# Binding a surface of aromatic rings and mixed charges

This site posed a problem of mixed chemistry: exposed aromatic rings lay among acidic and basic side chains, so a binder had to cover nonpolar surface while providing partners for nearby charges. The target was immunity protein 43 of a polymorphic toxin system from Sphingobacterium, possibly just one domain of it, and the binder was an 83-residue minibinder. All structures and binding effects described here were computed, and none was measured.

Target sequence: MKIGRTLFWFKDGDEQLNKLTDDFFGLGFLLNRLLNEKYDGKKIKFINIDFFTENTFKLYPILPKEAPYCYNGHLRYYGVFDFHLFESFSYEERYNFVWEKAHKYLIEAAKNNKNPKLIEAVNYAYKKGLELELNPDFRVIDVFIPIDGKEVRASIWILFQKDGMASKFTLQSSENLIFEQVLDKTEKGVEIFLEMYKSIAIENGNIVIKGRKDIASLPVKIPLSKIII

Starting binder: MVAPIEGLLSDIMEEYIEKGADFDYNKAKNKLKKIAKEQGLDKKQLEFLLKFYEKELRSMFLDVEEEKVEEAFKVVKKIIEDI

Computed backbone of the complex, before any changes:
Amino acid sequence: MKIGRTLFWFKDGDEQLNKLTDDFFGLGFLLNRLLNEKYDGKKIKFINIDFFTENTFKLYPILPKEAPYCYNGHLRYYGVFDFHLFESFSYEERYNFVWEKAHKYLIEAAKNNKNPKLIEAVNYAYKKGLELELNPDFRVIDVFIPIDGKEVRASIWILFQKDGMASKFTLQSSENLIFEQVLDKTEKGVEIFLEMYKSIAIENGNIVIKGRKDIASLPVKIPLSKIII
Amino acid sequence: MVAPIEGLLSDIMEEYIEKGADFDYNKAKNKLKKIAKEQGLDKKQLEFLLKFYEKELRSMFLDVEEEKVEEAFKVVKKIIEDI
Repeated sequence: MKIGRTLFWFKDGDEQLNKLTDDFFGLGFLLNRLLNEKYDGKKIKFINIDFFTENTFKLYPILPKEAPYCYNGHLRYYGVFDFHLFESFSYEERYNFVWEKAHKYLIEAAKNNKNPKLIEAVNYAYKKGLELELNPDFRVIDVFIPIDGKEVRASIWILFQKDGMASKFTLQSSENLIFEQVLDKTEKGVEIFLEMYKSIAIENGNIVIKGRKDIASLPVKIPLSKIII
Repeated sequence: MVAPIEGLLSDIMEEYIEKGADFDYNKAKNKLKKIAKEQGLDKKQLEFLLKFYEKELRSMFLDVEEEKVEEAFKVVKKIIEDI
């Protein structure tokens, strides 16, 4: 991937608005994924898009309010927002507001950094995200495995839910869901949760989901006897 | 045009994490001192900005062992103290 991470940050004064920042982790991941589908320019380590209140900029006047910067692969935009107005928005309105601002901010940042390939990627990501209805849910693993002589689509989904994140294993045959099992749940904004799964295979009559060695809940074994085709 | 300080702080942490014993403390300190002077930032403001950006900085090293990240923060804190 040419862009490492894309994150949204929310602050009021000197206070990190952690719940709000966590609520938009999924949208940041969606934006990063869509940008990387199109972006073929020079490597960008991090994109940070800020939503800070007037109180923040008053407290820290050194911060470049409503301006981009780029430093050694770090791309940032210091956005301003009205926290009370934002709180009055519905969930859908909040997501659309942030998506629209991210588009505007990244276009300005790309122009300032003289990066026309990023402009193309940002425009692509904006349109594609709206087609996906800003739904960040996605398959981290998506493979075909043989079960009873049939090719079955085995996937691990990351779901960005209202009260946290979940991982879910699914089996599909000919587009029909034939098995599903929630694997794990966590609080919003836990980034390691997105990278912990590595493979799905069949071993000794089980579907075995393997991942990072430092994750105690892995591997997960699901007996093939539970699978009804 | 000089980038906001958090990019430099993360680069210092990254270099420490990468180089370990080969990390050039004095080079990093001199670079931070130069940029802080150019932006009119004193030690107290640098300490404040380090705390202000702590969560963002940690998010850049989620693939690194937590103990190593804590060491990197201690190195940056000490560099700021030594300016």

Each mutant was made from, and compared with, the current lead, meaning the best design up to that point. Residues belong to the binder unless marked as the target's.

## Helices 1 and 3 against the target's strands

The first mutant, p.Glu6Lys + p.Phe52Pro + p.Leu62Met, was expected to hurt binding badly, and it could not be placed reliably on the target. Glu6 had formed a salt bridge with target Arg76, while Phe52 had nestled among target Lys11, Phe52, Thr56, Tyr60 and Leu63. Charge reversal and a proline within helix 3 were both plausible causes.

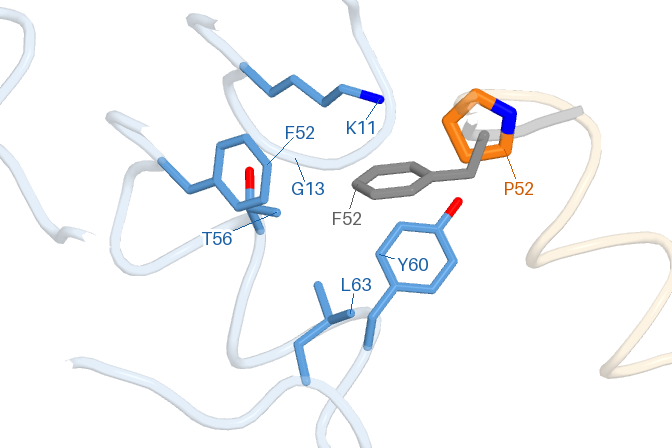
The p.Phe52Pro change overlaid on the earlier pose, with the old side chain gray, the new one orange, and target residues including Phe52, Tyr60 and Leu63 blue. Here and below, any dashes link polar atoms that lie close in one sampled model; a bond that most other predictions lack is treated as absent in the text.

On its own, p.Met60His was superior by the score and became the current lead. Methionine in helix 3 had rested against target Phe46 and His74. Histidine kept the first contact and hydrogen-bonded to target Asn48, suggesting that this spot suited a ring with a polar edge.

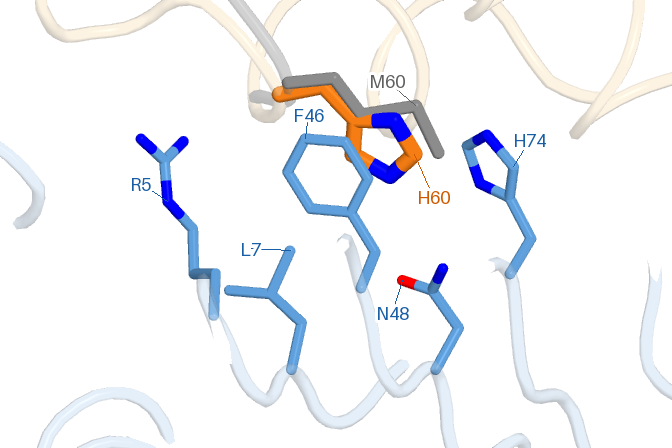
The p.Met60His change beside target Phe46, Asn48 and His74.

With p.Glu6Lys + p.Lys55Tyr + p.Glu56Asp, the design was far inferior by the score, and no dependable pose emerged. Glu6 had paired with target Arg76, Lys55 with target Asp22, and Glu56 with target Lys11 and Arg76. Reversing, removing and shortening these charged groups together probably disrupted that network.

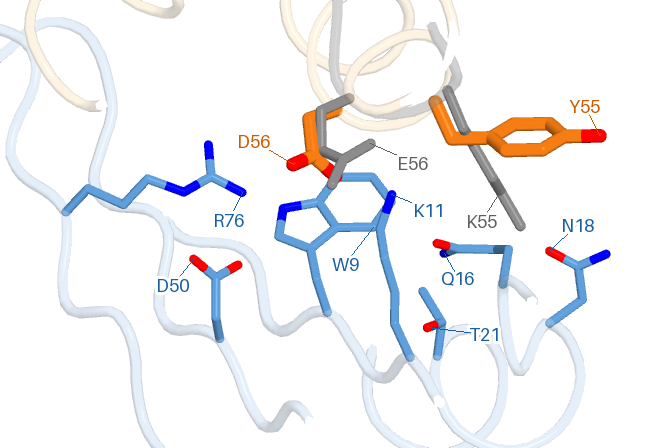
The p.Glu56Asp + p.Lys55Tyr changes overlaid on the earlier pose, near target Trp9, Lys11 and Arg76.

The pair p.Asp11Met + p.His60Thr was expected to hurt. In helix 1, methionine traded aspartate's salt bridge to target Lys45 and hydrogen bonds to target Asn72 and His74 for packing against target Tyr71 and Asn72. Threonine lost the bond to target Asn48. New hydrogen bonds from Ser10 and Ser59 apparently did not compensate.

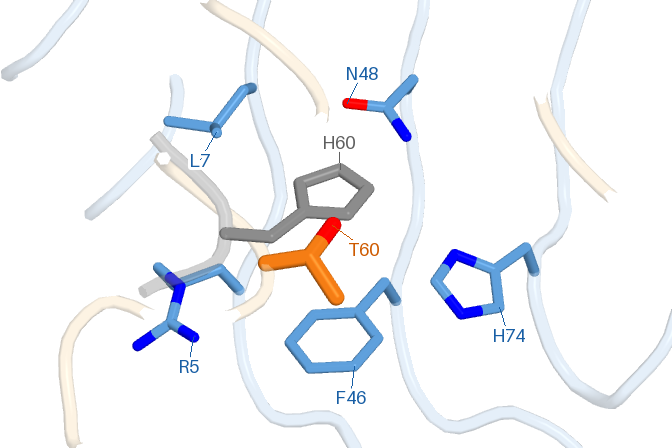
The p.His60Thr change beside target Phe46, Asn48 and His74.

Next, p.Met1Asn + p.Tyr53Phe was expected to help, and both changes were carried forward. Phe53 gave up tyrosine's hydrogen bond to target Tyr78 and lay against that ring instead, still touching target Arg76. Asn1 made no lasting contact, so position 53 seemed the likelier contributor, though neither change was tested alone.

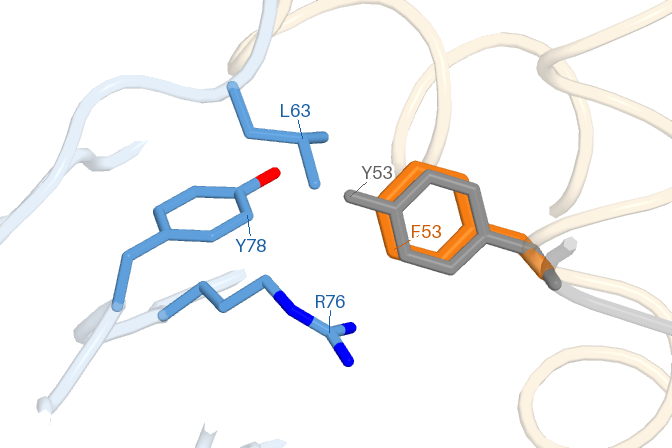
The p.Tyr53Phe change among target Leu63, Arg76 and Tyr78.

The mutant p.Gly7Ala + p.Leu8Phe + p.His60Met was markedly inferior by the score. Ala7 and Phe8 both met target Tyr71, but glycine's backbone hydrogen bonds disappeared, as did the salt bridges from Asp11 and Glu14 to target Lys45. Restoring methionine also removed the bond to target Asn48, undoing an earlier gain.

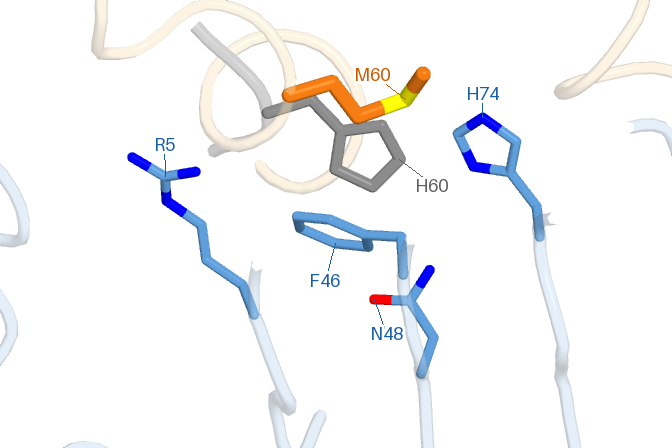
The p.His60Met change near target Phe46, Asn48 and His74.

Combining p.Ser10Pro + p.Glu56Ala was expected to hurt greatly. Alanine could replace neither glutamate's salt bridges to target Lys11 and Arg76 nor its packing against target Trp9. Pro10 touched target His74 but may have distorted helix 1, where Glu14 lost its salt bridge.

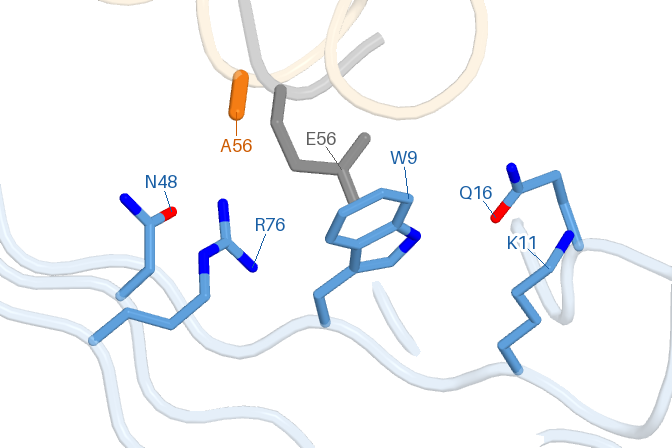
The p.Glu56Ala change facing target Trp9, Lys11 and Arg76.

## The flanking loops and the charged helix faces

For p.Asp11Glu + p.Lys55Gly + p.Leu62Asp, the result was far inferior by the score. Glu11 kept its charge but engaged target Tyr71 in place of target Lys45, Asn72 and His74, suggesting that length mattered. Gly55 surrendered nearly all of lysine's contacts. In the loop after helix 3, Asp62 paired with target Arg5 but sat near the like charge of target Glu191.

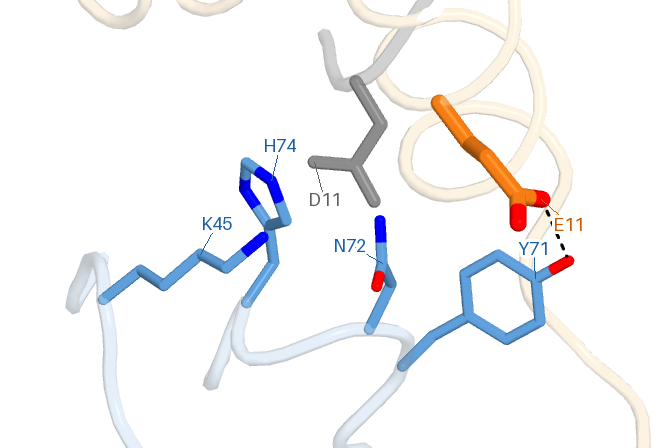
The p.Asp11Glu change among target Lys45, Tyr71, Asn72 and His74.

Alone, p.Leu62Met was expected to make little difference and was not kept. Its contact moved from target Gly189 to target Arg5, apparently an even exchange.

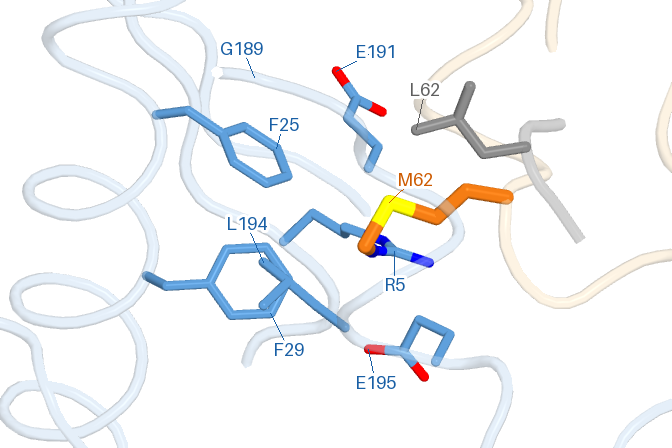
The p.Leu62Met change near target Arg5, Phe25, Gly189 and Glu191.

The change p.Asn1Gln was about level by the score, so Asn1 stayed. Asparagine had no stable partner, and the longer amide only grazed target Tyr69, consistent with a loosely held chain end.

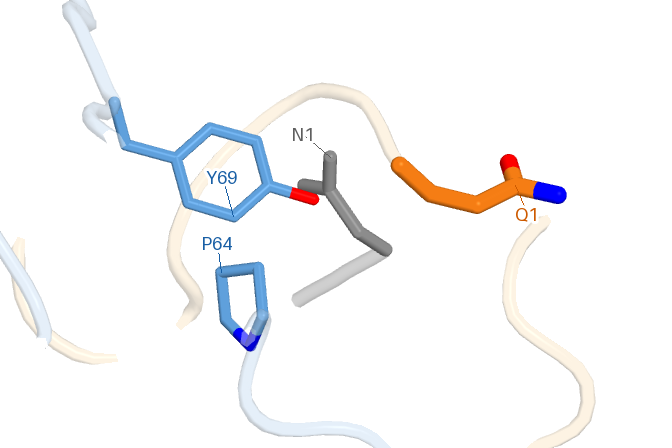
The p.Asn1Gln change near target Pro64 and Tyr69.

Together, p.Glu56Leu + p.Leu62His were expected to hurt severely, and the binder's placement became uncertain. Leu62 had touched target Gly189, while Glu56 had bridged target Lys11 and Arg76. Depriving these positive charges of their partner was a likely cause.

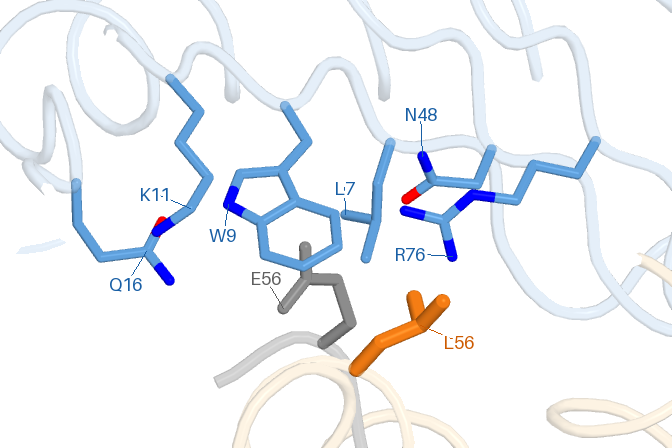
The p.Glu56Leu change beside target Trp9, Lys11 and Arg76.

The mutant p.Ile35Tyr + p.Lys55Arg + p.Glu56Leu proved much inferior by the score. Tyr35 in helix 2 reached target Ile62, Arg55 paired with target Asp22, and Leu56 lay against target Trp9, Asn48 and Arg76. However, the pose shifted and the salt bridges of positions 11 and 56 vanished. Added packing seemed a poor substitute for them.

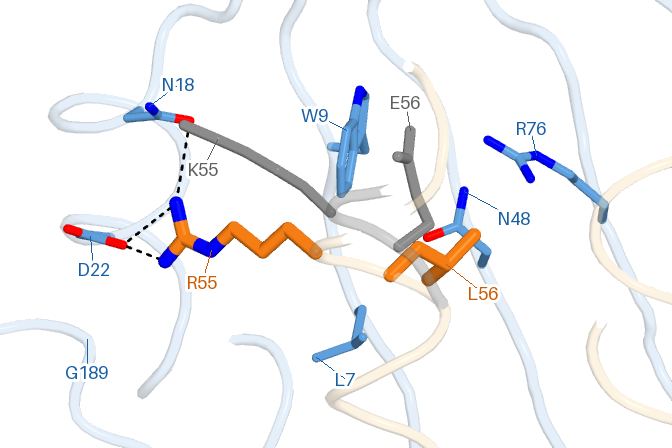
The p.Lys55Arg + p.Glu56Leu changes near target Trp9, Asp22 and Arg76.

With p.Ala3Phe + p.Lys55Glu + p.Ser59Tyr, predicted binding was essentially unchanged, and the current lead stood. Phe3 reached target Ile62, Leu63 and Pro64, and Tyr59 added target Leu7. Glu55 stayed against target Trp9 but lost target Gln16 and Asn18, and Glu56 lost its bridge to target Lys11. Gains may have offset losses, but lysine at 55 was evidently not indispensable.

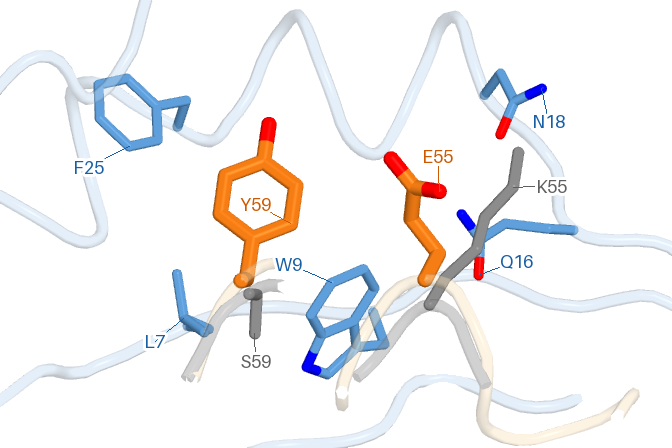
The p.Ser59Tyr + p.Lys55Glu changes beside target Leu7, Trp9 and Asn18.

## Around the target's exposed rings

The combination p.Val2Met + p.Gly7Ala + p.Leu62Met was superior by the score and became the current lead. Ala7 exchanged glycine's backbone hydrogen bonds for packing against target Tyr69, Tyr71 and His74. Met2 lost valine's contact with target Pro64, and Met62 touched target Glu191. Since p.Leu62Met alone had been neutral, alanine's methyl group was a plausible contributor, and its earlier poor showing may have reflected the accompanying changes.

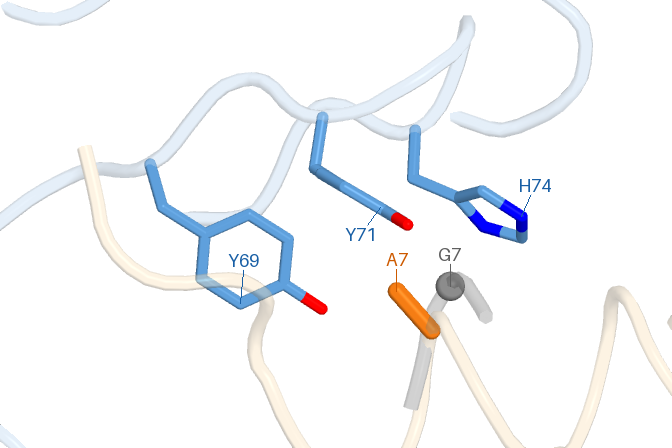
The p.Gly7Ala change among target Tyr69, Tyr71 and His74.

In helix 3, p.Lys51Val + p.Lys55Ile was expected to hurt substantially, and it yielded no trustworthy pose. Lys51 had only brushed target Gln16, but Lys55 had lain along target Trp9 and bonded to target Asn18 and Asp22. The replacements lacked polar tips, and their β-branching may also have weakened the helix.

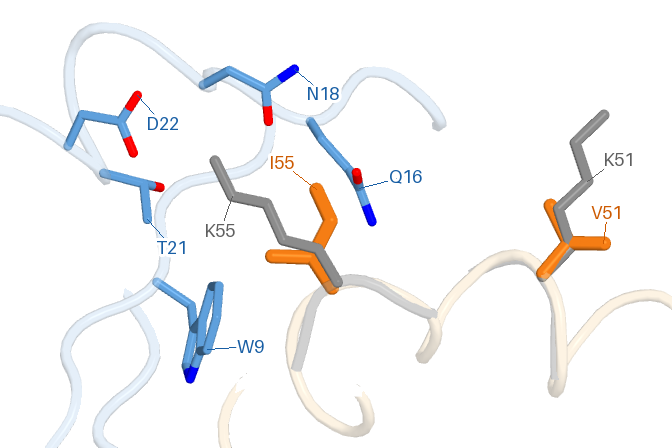
The p.Lys55Ile + p.Lys51Val changes overlaid on the earlier pose, near target Trp9, Gln16, Asn18 and Asp22.

In the N-terminal loop, p.Met2Val + p.Ala3Arg + p.Pro4Ser was far inferior by the score. Position 2 remained without a partner. Ala3 and Pro4 had together covered target Tyr69 and Tyr71, which their polar replacements scarcely reached, and Glu6 lost its hydrogen bond to target Tyr78. Compact nonpolar residues probably seated this loop better.

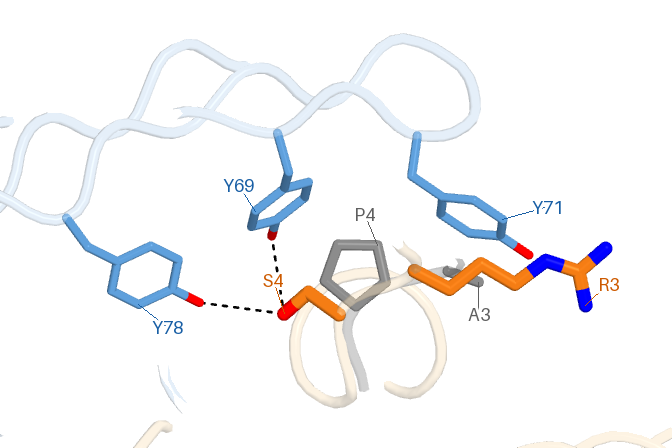
The p.Ala3Arg + p.Pro4Ser changes near target Tyr69, Tyr71 and Tyr78.

The change p.Leu8Phe was expected neither to help nor to hurt, and leucine was retained. Both side chains merely skimmed target Tyr71, so the ring added little to the interface.

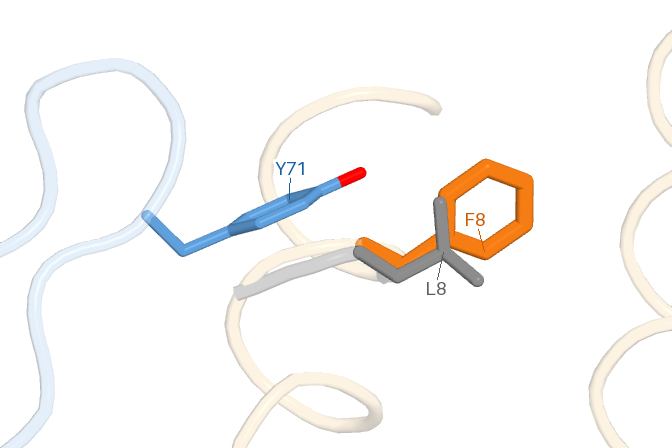
The p.Leu8Phe change beside target Tyr71.

The pair p.Met2Val + p.Phe48Trp was expected to help, and both changes were kept. Neither residue at position 2 held a steady contact. Trp48 in helix 3 leaned on target Tyr60 just as phenylalanine had. Its broader ring may have covered that tyrosine better, but the contacts alone did not explain the gain.

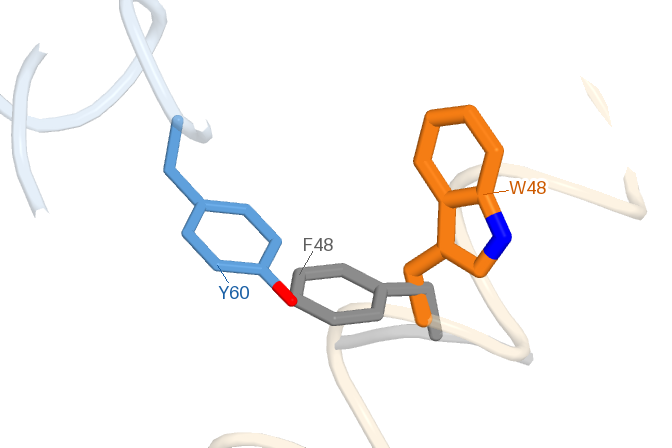
The p.Phe48Trp change beside target Tyr60.

## The whole interface

That last mutant was the best design overall, far superior to the start by the score and with a confidently predicted interface. It carried p.Met1Asn + p.Gly7Ala + p.Phe48Trp + p.Tyr53Phe + p.Met60His + p.Leu62Met.

Final binder: NVAPIEALLSDIMEEYIEKGADFDYNKAKNKLKKIAKEQGLDKKQLEWLLKFFEKELRSHFMDVEEEKVEEAFKVVKKIIEDI

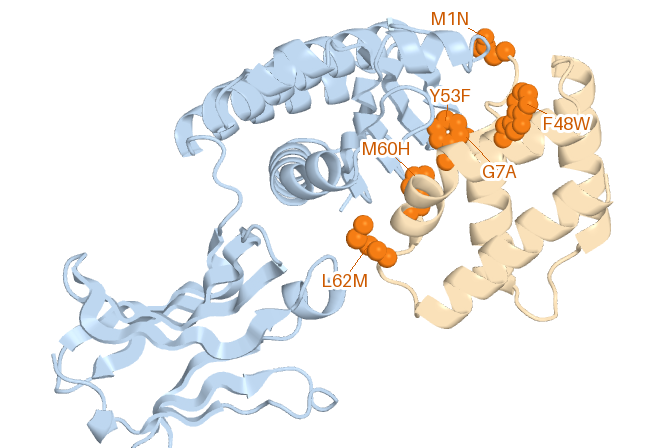
The final complex, with the target pale blue, the binder pale orange, and side chains that differ from the start as orange spheres.

Along helix 3, the predictions favored aromatic residues beside a polar center. Trp48, Phe52 and Phe53 covered the patch around target Tyr60 and Leu63. Glu56 paired with target Lys11 and Arg76, and every mutant that replaced it fared far worse, though always alongside other changes. Position 55 suited a long, polar-tipped side chain lying across target Trp9. His60, the only gain isolated by a single change, combined packing on target Phe46 with a hydrogen bond to target Asn48.

Toward the N-terminus, the predictions favored compact Ala3, Pro4 and Ala7 against target Tyr69 and Tyr71, with Glu6 bonding to target tyrosines and Asp11 and Glu14 facing target Lys45. Positions 1, 8 and 62 tolerated similar residues. The predictions argued against prolines within the helices, lysine at 6, polar residues at 3 and 4 together, paired β-branched residues at 51 and 55, and trading the salt bridges of Asp11 or Glu56 for nonpolar packing.